# Shaping a minibinder for a bacterial restriction endonuclease subunit S

Target, a bacterial restriction endonuclease subunit S or possibly one domain of it: MSDNKTCNTKKNQIVKLGDILEVLTDYHSNGSYKTLKENVTLLEQPNFAIMIRTTNFEKNDFRKNLIYINQQAYNFLSKSKVLHQDILINKIANAGAVYFMPRLDKPVSLGMNLFLLRIKKTIISILFFTY

Starting minibinder, 93 residues: RRYRFVVIESRNPRRAILLAIATAAARIALDGEDSGEPVFEPPSDEFVVIPDDYDEDEGIYRVYLGEGPSPEEAVRIIRRQIRRYRRRRRRRR

Co-folded model of the target and the binder:
Amino acid sequence: MSDNKTCNTKKNQIVKLGDILEVLTDYHSNGSYKTLKENVTLLEQPNFAIMIRTTNFEKNDFRKNLIYINQQAYNFLSKSKVLHQDILINKIANAGAVYFMPRLDKPVSLGMNLFLLRIKKTIISILFFTY
Amino acid sequence: RRYRFVVIESRNPRRAILLAIATAAARIALDGEDSGEPVFEPPSDEFVVIPDDYDEDEGIYRVYLGEGPSPEEAVRIIRRQIRRYRRRRRRRR
């Protein structure tokens, strides 16, 4: 005899973090300290890509006080290119602030004080109910 | 290794789940950075419990984050910790 159709057993899923993440990385995954200094120059004037930083989120400023990098540096930092809806994590100890990457009208590269986290697209549709 | 138990609360269930995942990832990434190894690969030891724990009085979803030495053992540990947490909350009311 089947009874309770509302037993919600699917809501109590235990998942391994490694099975749900596509990306977990940072700036330093792209090379040694020396190599990064040789290939990446931070620019205050507009250029190919924005280097997203914790201060952009803390000050809610994605327009006026941006740091940029040229296309060579953007391509060099290949492991930490940032997409819309990526999750960014402040490296400051304990709880670490969590940011959600907004849409910007330039390519985005990850700043030094952040981790980049991206959930697999197939996992997102499984884990979230439509609301 | 000590097995952590974290409770994450939000009025938005999607945010609760994302925050739990981000919290787990942040802890593993910070542990890796302290060891001097770059974090290239997804971690394997942290687990996320998808919420079915809605507090109607407060309008809050709870997501539980825990650990274990294997998937099967983690399930038992986390479920025990959730039951213990729920009993403590009822006593405070």

The target site is largely nonpolar. It includes strand residues N12 to K16, I87, V98, F100, F115 and L117, helix residues L17, L127 and F128, and loop residues K91, A95 and Y131.

Nothing here is measured in a laboratory: the structures are computed, and each effect is judged by a prediction model's score for the interface. Each step makes one or more replacements in the current lead, the best design so far. The first lead is the starting binder, which the model cannot place reliably on the target.

## 1. What does R14L/A24I/P38R do?

The variant is inferior to the start by the score. It adds two nonpolar side chains to the binder's first helix and an arginine to a loop. Neither design has a dependable placement, so contacts cannot explain the difference.

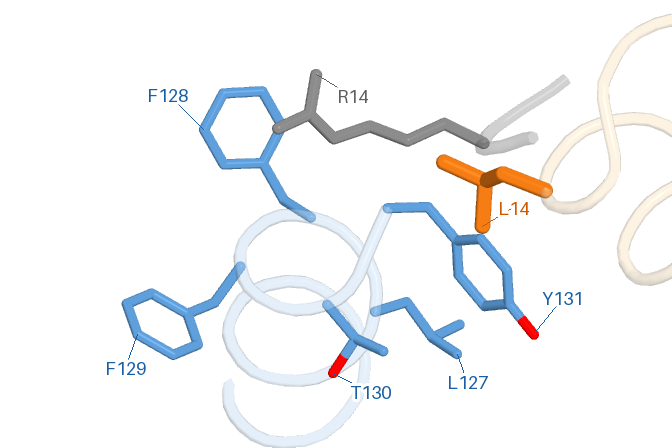
R14L near target L127 to Y131, with the old side chain gray, the new one orange and target residues blue, as in every close-up. Throughout, dashed lines are the polar contacts of just the one model drawn; the description keeps to bonds found in a majority of the models.

## 2. How does E46M fare?

The modelled interface improves, and E46M is carried forward. The binder now settles into a defined position, with loop residue M46 lying against target L17 and forming a backbone-to-backbone hydrogen bond with it. Methionine probably suits this leucine neighbor better than glutamate, whose charge is costly to shield from water.

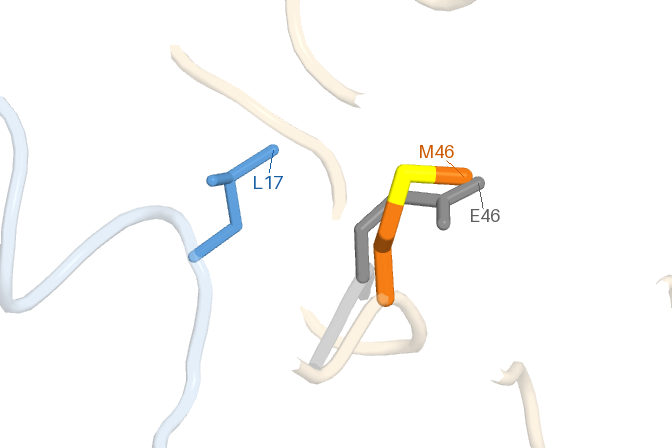
E46M beside target L17.

## 3. What comes of P13L/P42K/P51K?

The score is essentially unchanged, so the lead stays. Binder L13 touches target Y131 as the proline did. K51, in the binder's second strand, gains a hydrogen bond to target N12, but loop residue K42 gives up proline's contacts with target L17, G18 and L21. Binder M46 also loses its backbone bond. Gains and losses may cancel.

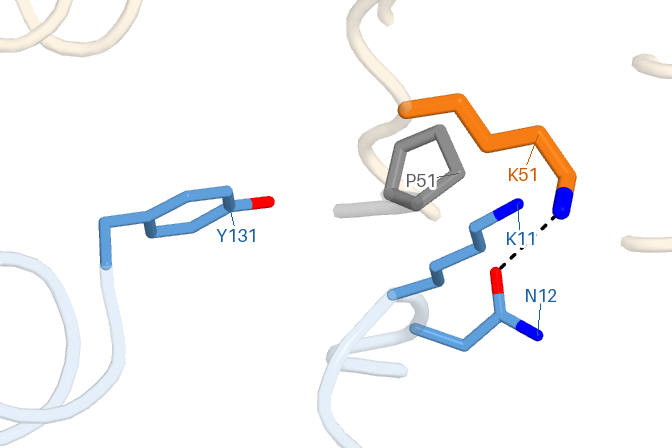
P51K with target K11, N12 and Y131.

## 4. What is the effect of L30A?

It is computed to be unfavorable. L30, on the binder's first helix, rests against target K91 and F115, whereas alanine only grazes F115. Binder E33 also ends up near the similarly charged target D26. Leucine's reach appears useful for covering the aromatic ring and the lysine's hydrocarbon stem.

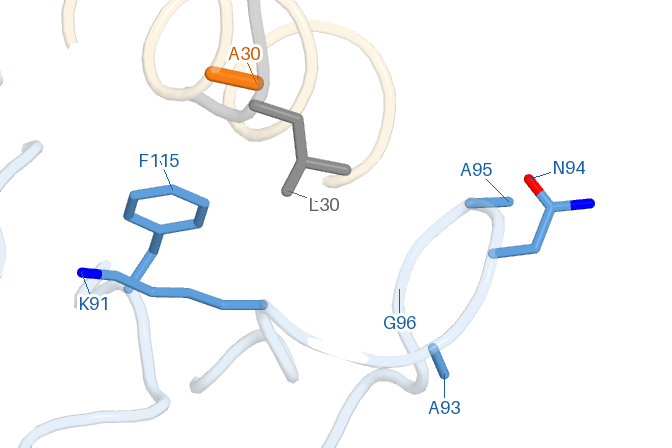
L30A among target K91, A95 and F115.

## 5. What happens with M46E/F47W/D52Y?

The variant is a poorer predicted binder than the current lead, and its placement becomes unreliable. In the lead, binder M46 meets target L17, F47 covers target I14 to K16, and D52 just reaches target K11. Undoing step 2 is the likeliest cause, although the two strand replacements are not tested separately here.

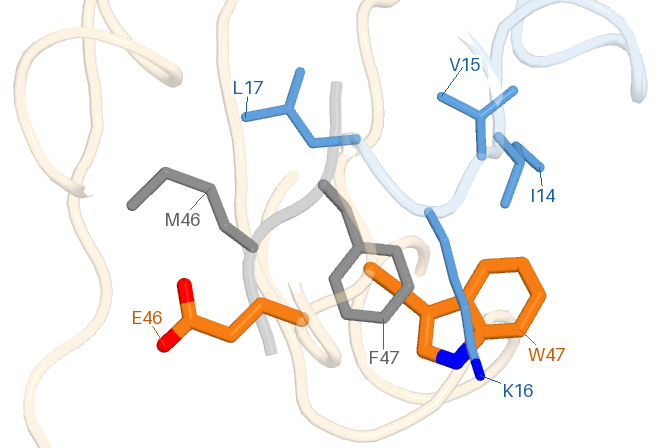
F47W and M46E along target I14 to L17.

## 6. Where does A25V/F47W/P51S leave the design?

It is far superior by the score and becomes the current lead. On the helix, V25 keeps alanine's contacts with target L24 and L117 while supplying more nonpolar bulk. W47 spreads a larger ring over target I14, V15 and K16. S51 hydrogen-bonds to target N12, which proline only brushed. Binder R15 and L18 also gain contacts with target F100 and F128, respectively.

No one replacement can take the credit, but W47's presence here supports the suspicion that M46E caused the loss in step 5.

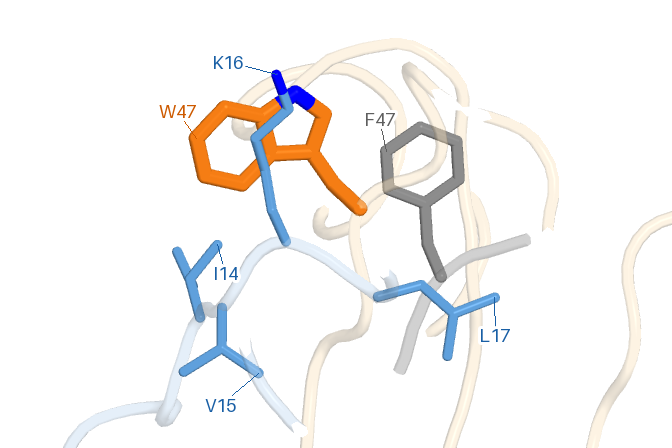
F47W over target I14 to L17.

## 7. How does R14Q/A29G/I50V compare?

The modelled interface deteriorates. Binder R14 hydrogen-bonds to the backbone of target F128 and Y131 and leans on both, while glutamine retains only the F128 contact. G29 nearly loses alanine's contact with target F115, and glycine tends to loosen a helix. V50 preserves the backbone bond to target Q13 and the contact with L127, so the helix replacements are the more visible suspects.

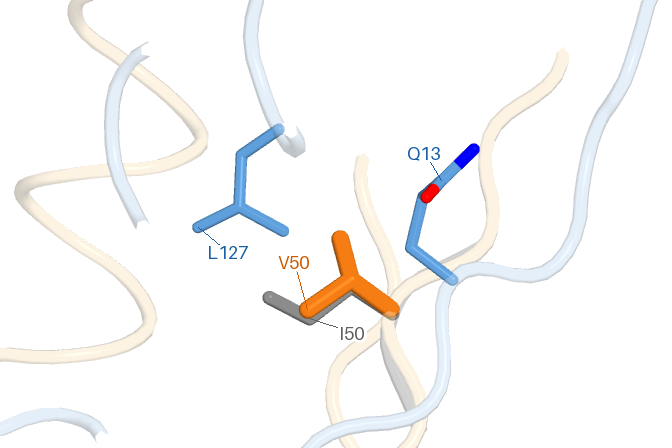
I50V with target Q13 and L127.

## 8. What follows from P13A/S44T/I50H?

The result is a much poorer predicted binder. Binder A13 still touches target Y131, and loop residue T44 adds a backbone bond to target G18. H50 keeps the Q13 bond and adds one to target N12, but loses isoleucine's contact with target L127. Binder L30 also parts from target F115. The new hydrogen bonds apparently fail to repay the lost nonpolar contact, though the individual effects remain unknown.

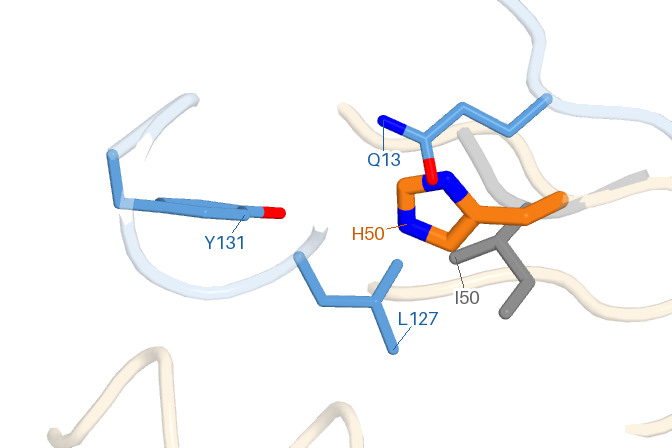
I50H near target Q13, L127 and Y131.

## 9. What does L19T/V48L/V49Y bring?

The score stays about level, and none of the three is kept. In the binder's strand, L48 adds side-chain contact with target V15, and Y49 touches target N12 and I14 just as valine did. On the helix, T19 loses leucine's contact with target V98 and only skims F100. A fuller fit along the strand may offset a thinner one along the helix.

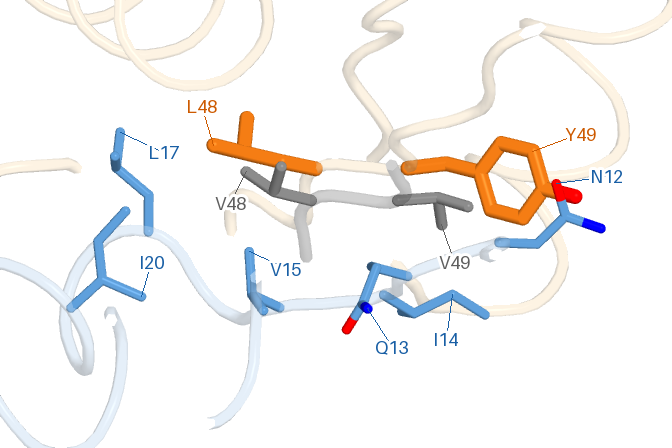
V48L and V49Y beside target N12 to V15, L17 and I20.

## 10. What is the result of V39A/F40L/P71M?

The replacements are computed to be roughly neutral and are set aside. In the binder's loop, A39 lets go of target F115, but L40 picks it up while keeping target L24 and dropping T25. M71, on the second helix, meets target I14 more fully than proline. Nonpolar coverage seems mostly to be redistributed.

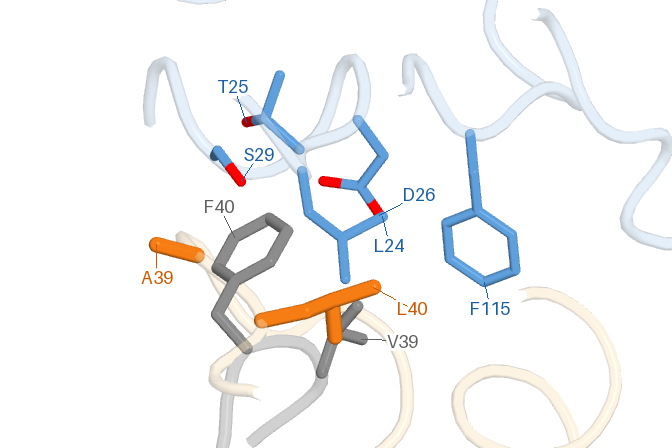
F40L and V39A near target L24, T25, S29 and F115.

## 11. How does P13L/I17R/L18F turn out?

It is inferior to the current lead by the score. Binder F18 reaches further than leucine, adding target I119 and I124 to its neighbors. However, L13 loses target Y131, and R17 keeps only F128 of the target's L127, F128 and Y131 cluster. The salt bridge from binder E33 to target K91 also disappears. A charge in that nonpolar cluster is a plausible cause, and phenylalanine's own effect is unresolved.

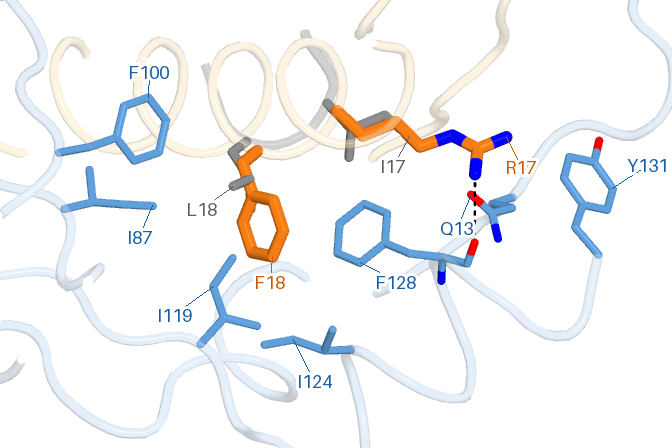
L18F and I17R with target I87, F100, I119, I124, F128 and Y131.

## 12. What does P43A do?

The modelled interface is about as good as before, and the lead stands. This loop proline has no lasting target contact. Alanine brushes target L17 while neighboring binder P42 loses it, suggesting a minor rearrangement at the edge of the site.

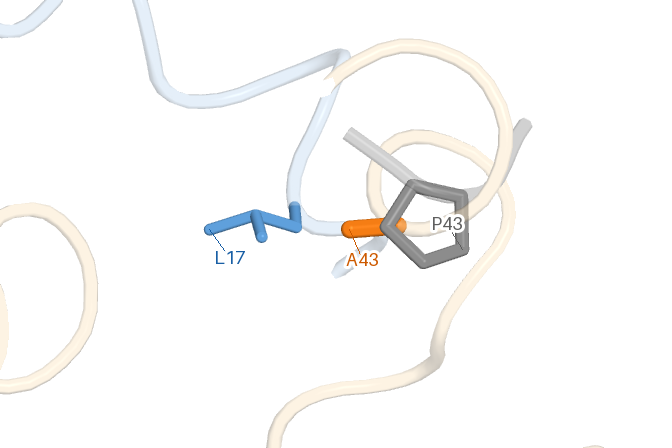
P43A near target L17.

## 13. How does R15L fare?

The variant ties with the current lead by the score and is not kept. Arginine and leucine at this helix position both lie against target F100. Arginine's hydrocarbon stem probably already provides what the ring needs.

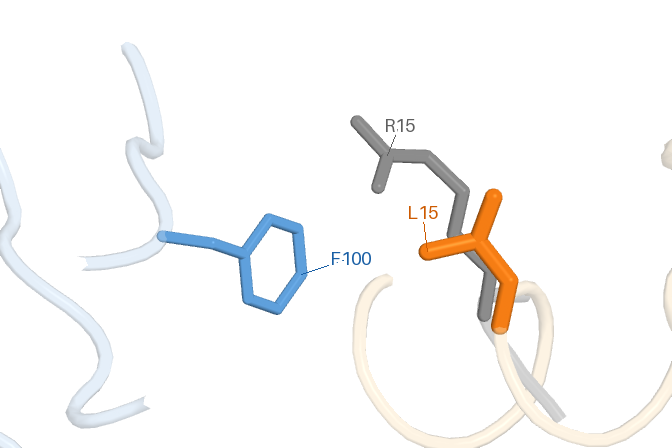
R15L beside target F100.

## 14. What comes of A22L?

It is computed to be strongly unfavorable, and the model can no longer place the binder with confidence. In the lead, helix residue A22 sits against target V98. There is probably no room for leucine, which would push the helix off the target's strands despite its nonpolar chemistry.

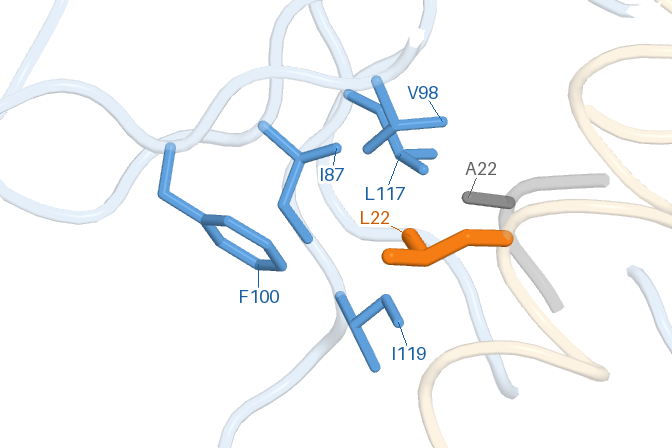
A22L among target I87, V98, F100, L117 and I119.

## 15. What happens with R14E/V48L/D53E?

The variant is a better predicted binder and becomes the current lead. Binder L48 retains the backbone bond to target V15 and the contact with L17, and adds side-chain contact with V15. E14 touches target F128 but loses arginine's hydrogen bonds and its Y131 contact. Neither residue at binder position 53 makes steady contact.

The added leucine contact may help, but it also appears in step 9 without a net gain, so contacts explain this result only partly. Losing the R14 bonds is evidently tolerable, which weakens that explanation for step 7.

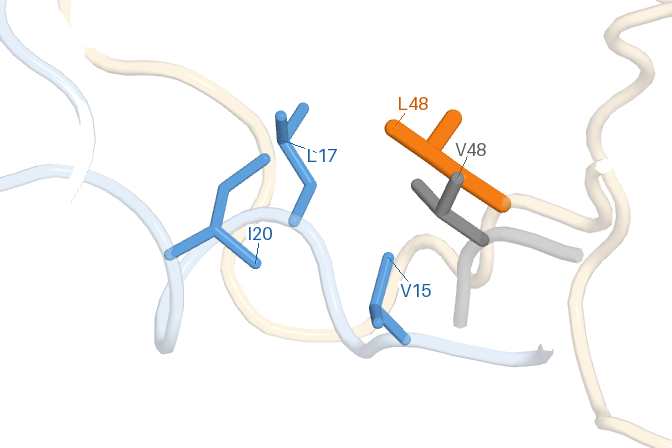
V48L with target V15, L17 and I20.

## 16. What is the effect of L18A/L19I/L30F?

The modelled interface deteriorates sharply. Binder A18 loses target F128, I19 shifts from target V98 to F100, and F30 leaves target F115 for K91 and G96 while keeping A95. Binder I17, V25 and A26 also lose contacts, suggesting that the whole helix sits less well. The blame cannot be divided among the three.

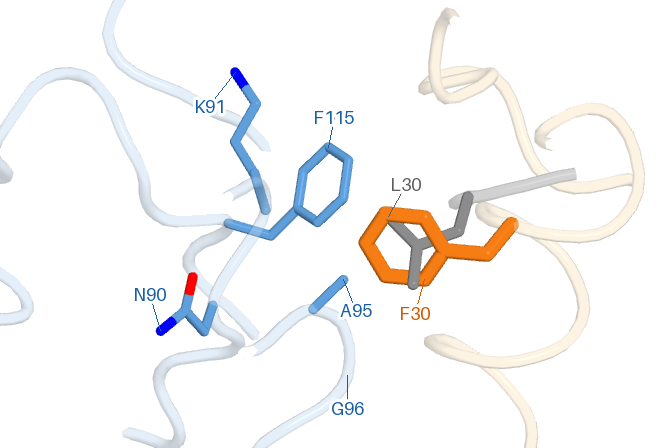
L30F among target K91, A95, G96 and F115.

## What does this target want from a binder?

The best design comes from step 15, carries A25V/E46M/F47W/P51S/R14E/V48L/D53E, and is far superior to the start by the score, with a confidently predicted interface.

Final sequence: RRYRFVVIESRNPERAILLAIATAVARIALDGEDSGEPVFEPPSDMWLVISDEYDEDEGIYRVYLGEGPSPEEAVRIIRRQIRRYRRRRRRRR

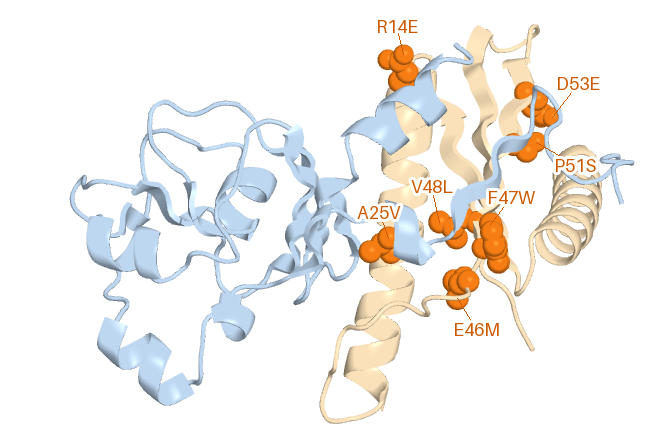
The final complex, with the target pale blue, the binder pale orange and side chains that differ from the start as orange spheres.

The predictions favor a binder strand paired with the target's Q13 to L17 stretch through backbone bonds from binder positions 46, 48 and 50. Methionine suits 46, beside target L17. The best design also has a large aromatic at 47, aliphatic residues at 48 and 50, and a small hydrogen-bonding residue at 51 for target N12, although these are tested only in combinations.

They also favor a nonpolar helix face with carefully matched sizes. Binder I17 and L18 cover the region around target F128, small A22 fits against target V98, V25 meets target L24 and L117, and A29 and L30 cover target F115. At the margins, binder E33 and D45 form salt bridges with target K91 and K16, while binder positions 15 and 43 tolerate the changes tried.

The clearest things to avoid, by these predictions, are glutamate at binder position 46, bulk at 22 and shrinking L30 to alanine. Arginine at 17, alanine at 18, glycine at 29, phenylalanine at 30 and histidine at 50 are also suspect, though each appears only alongside other replacements.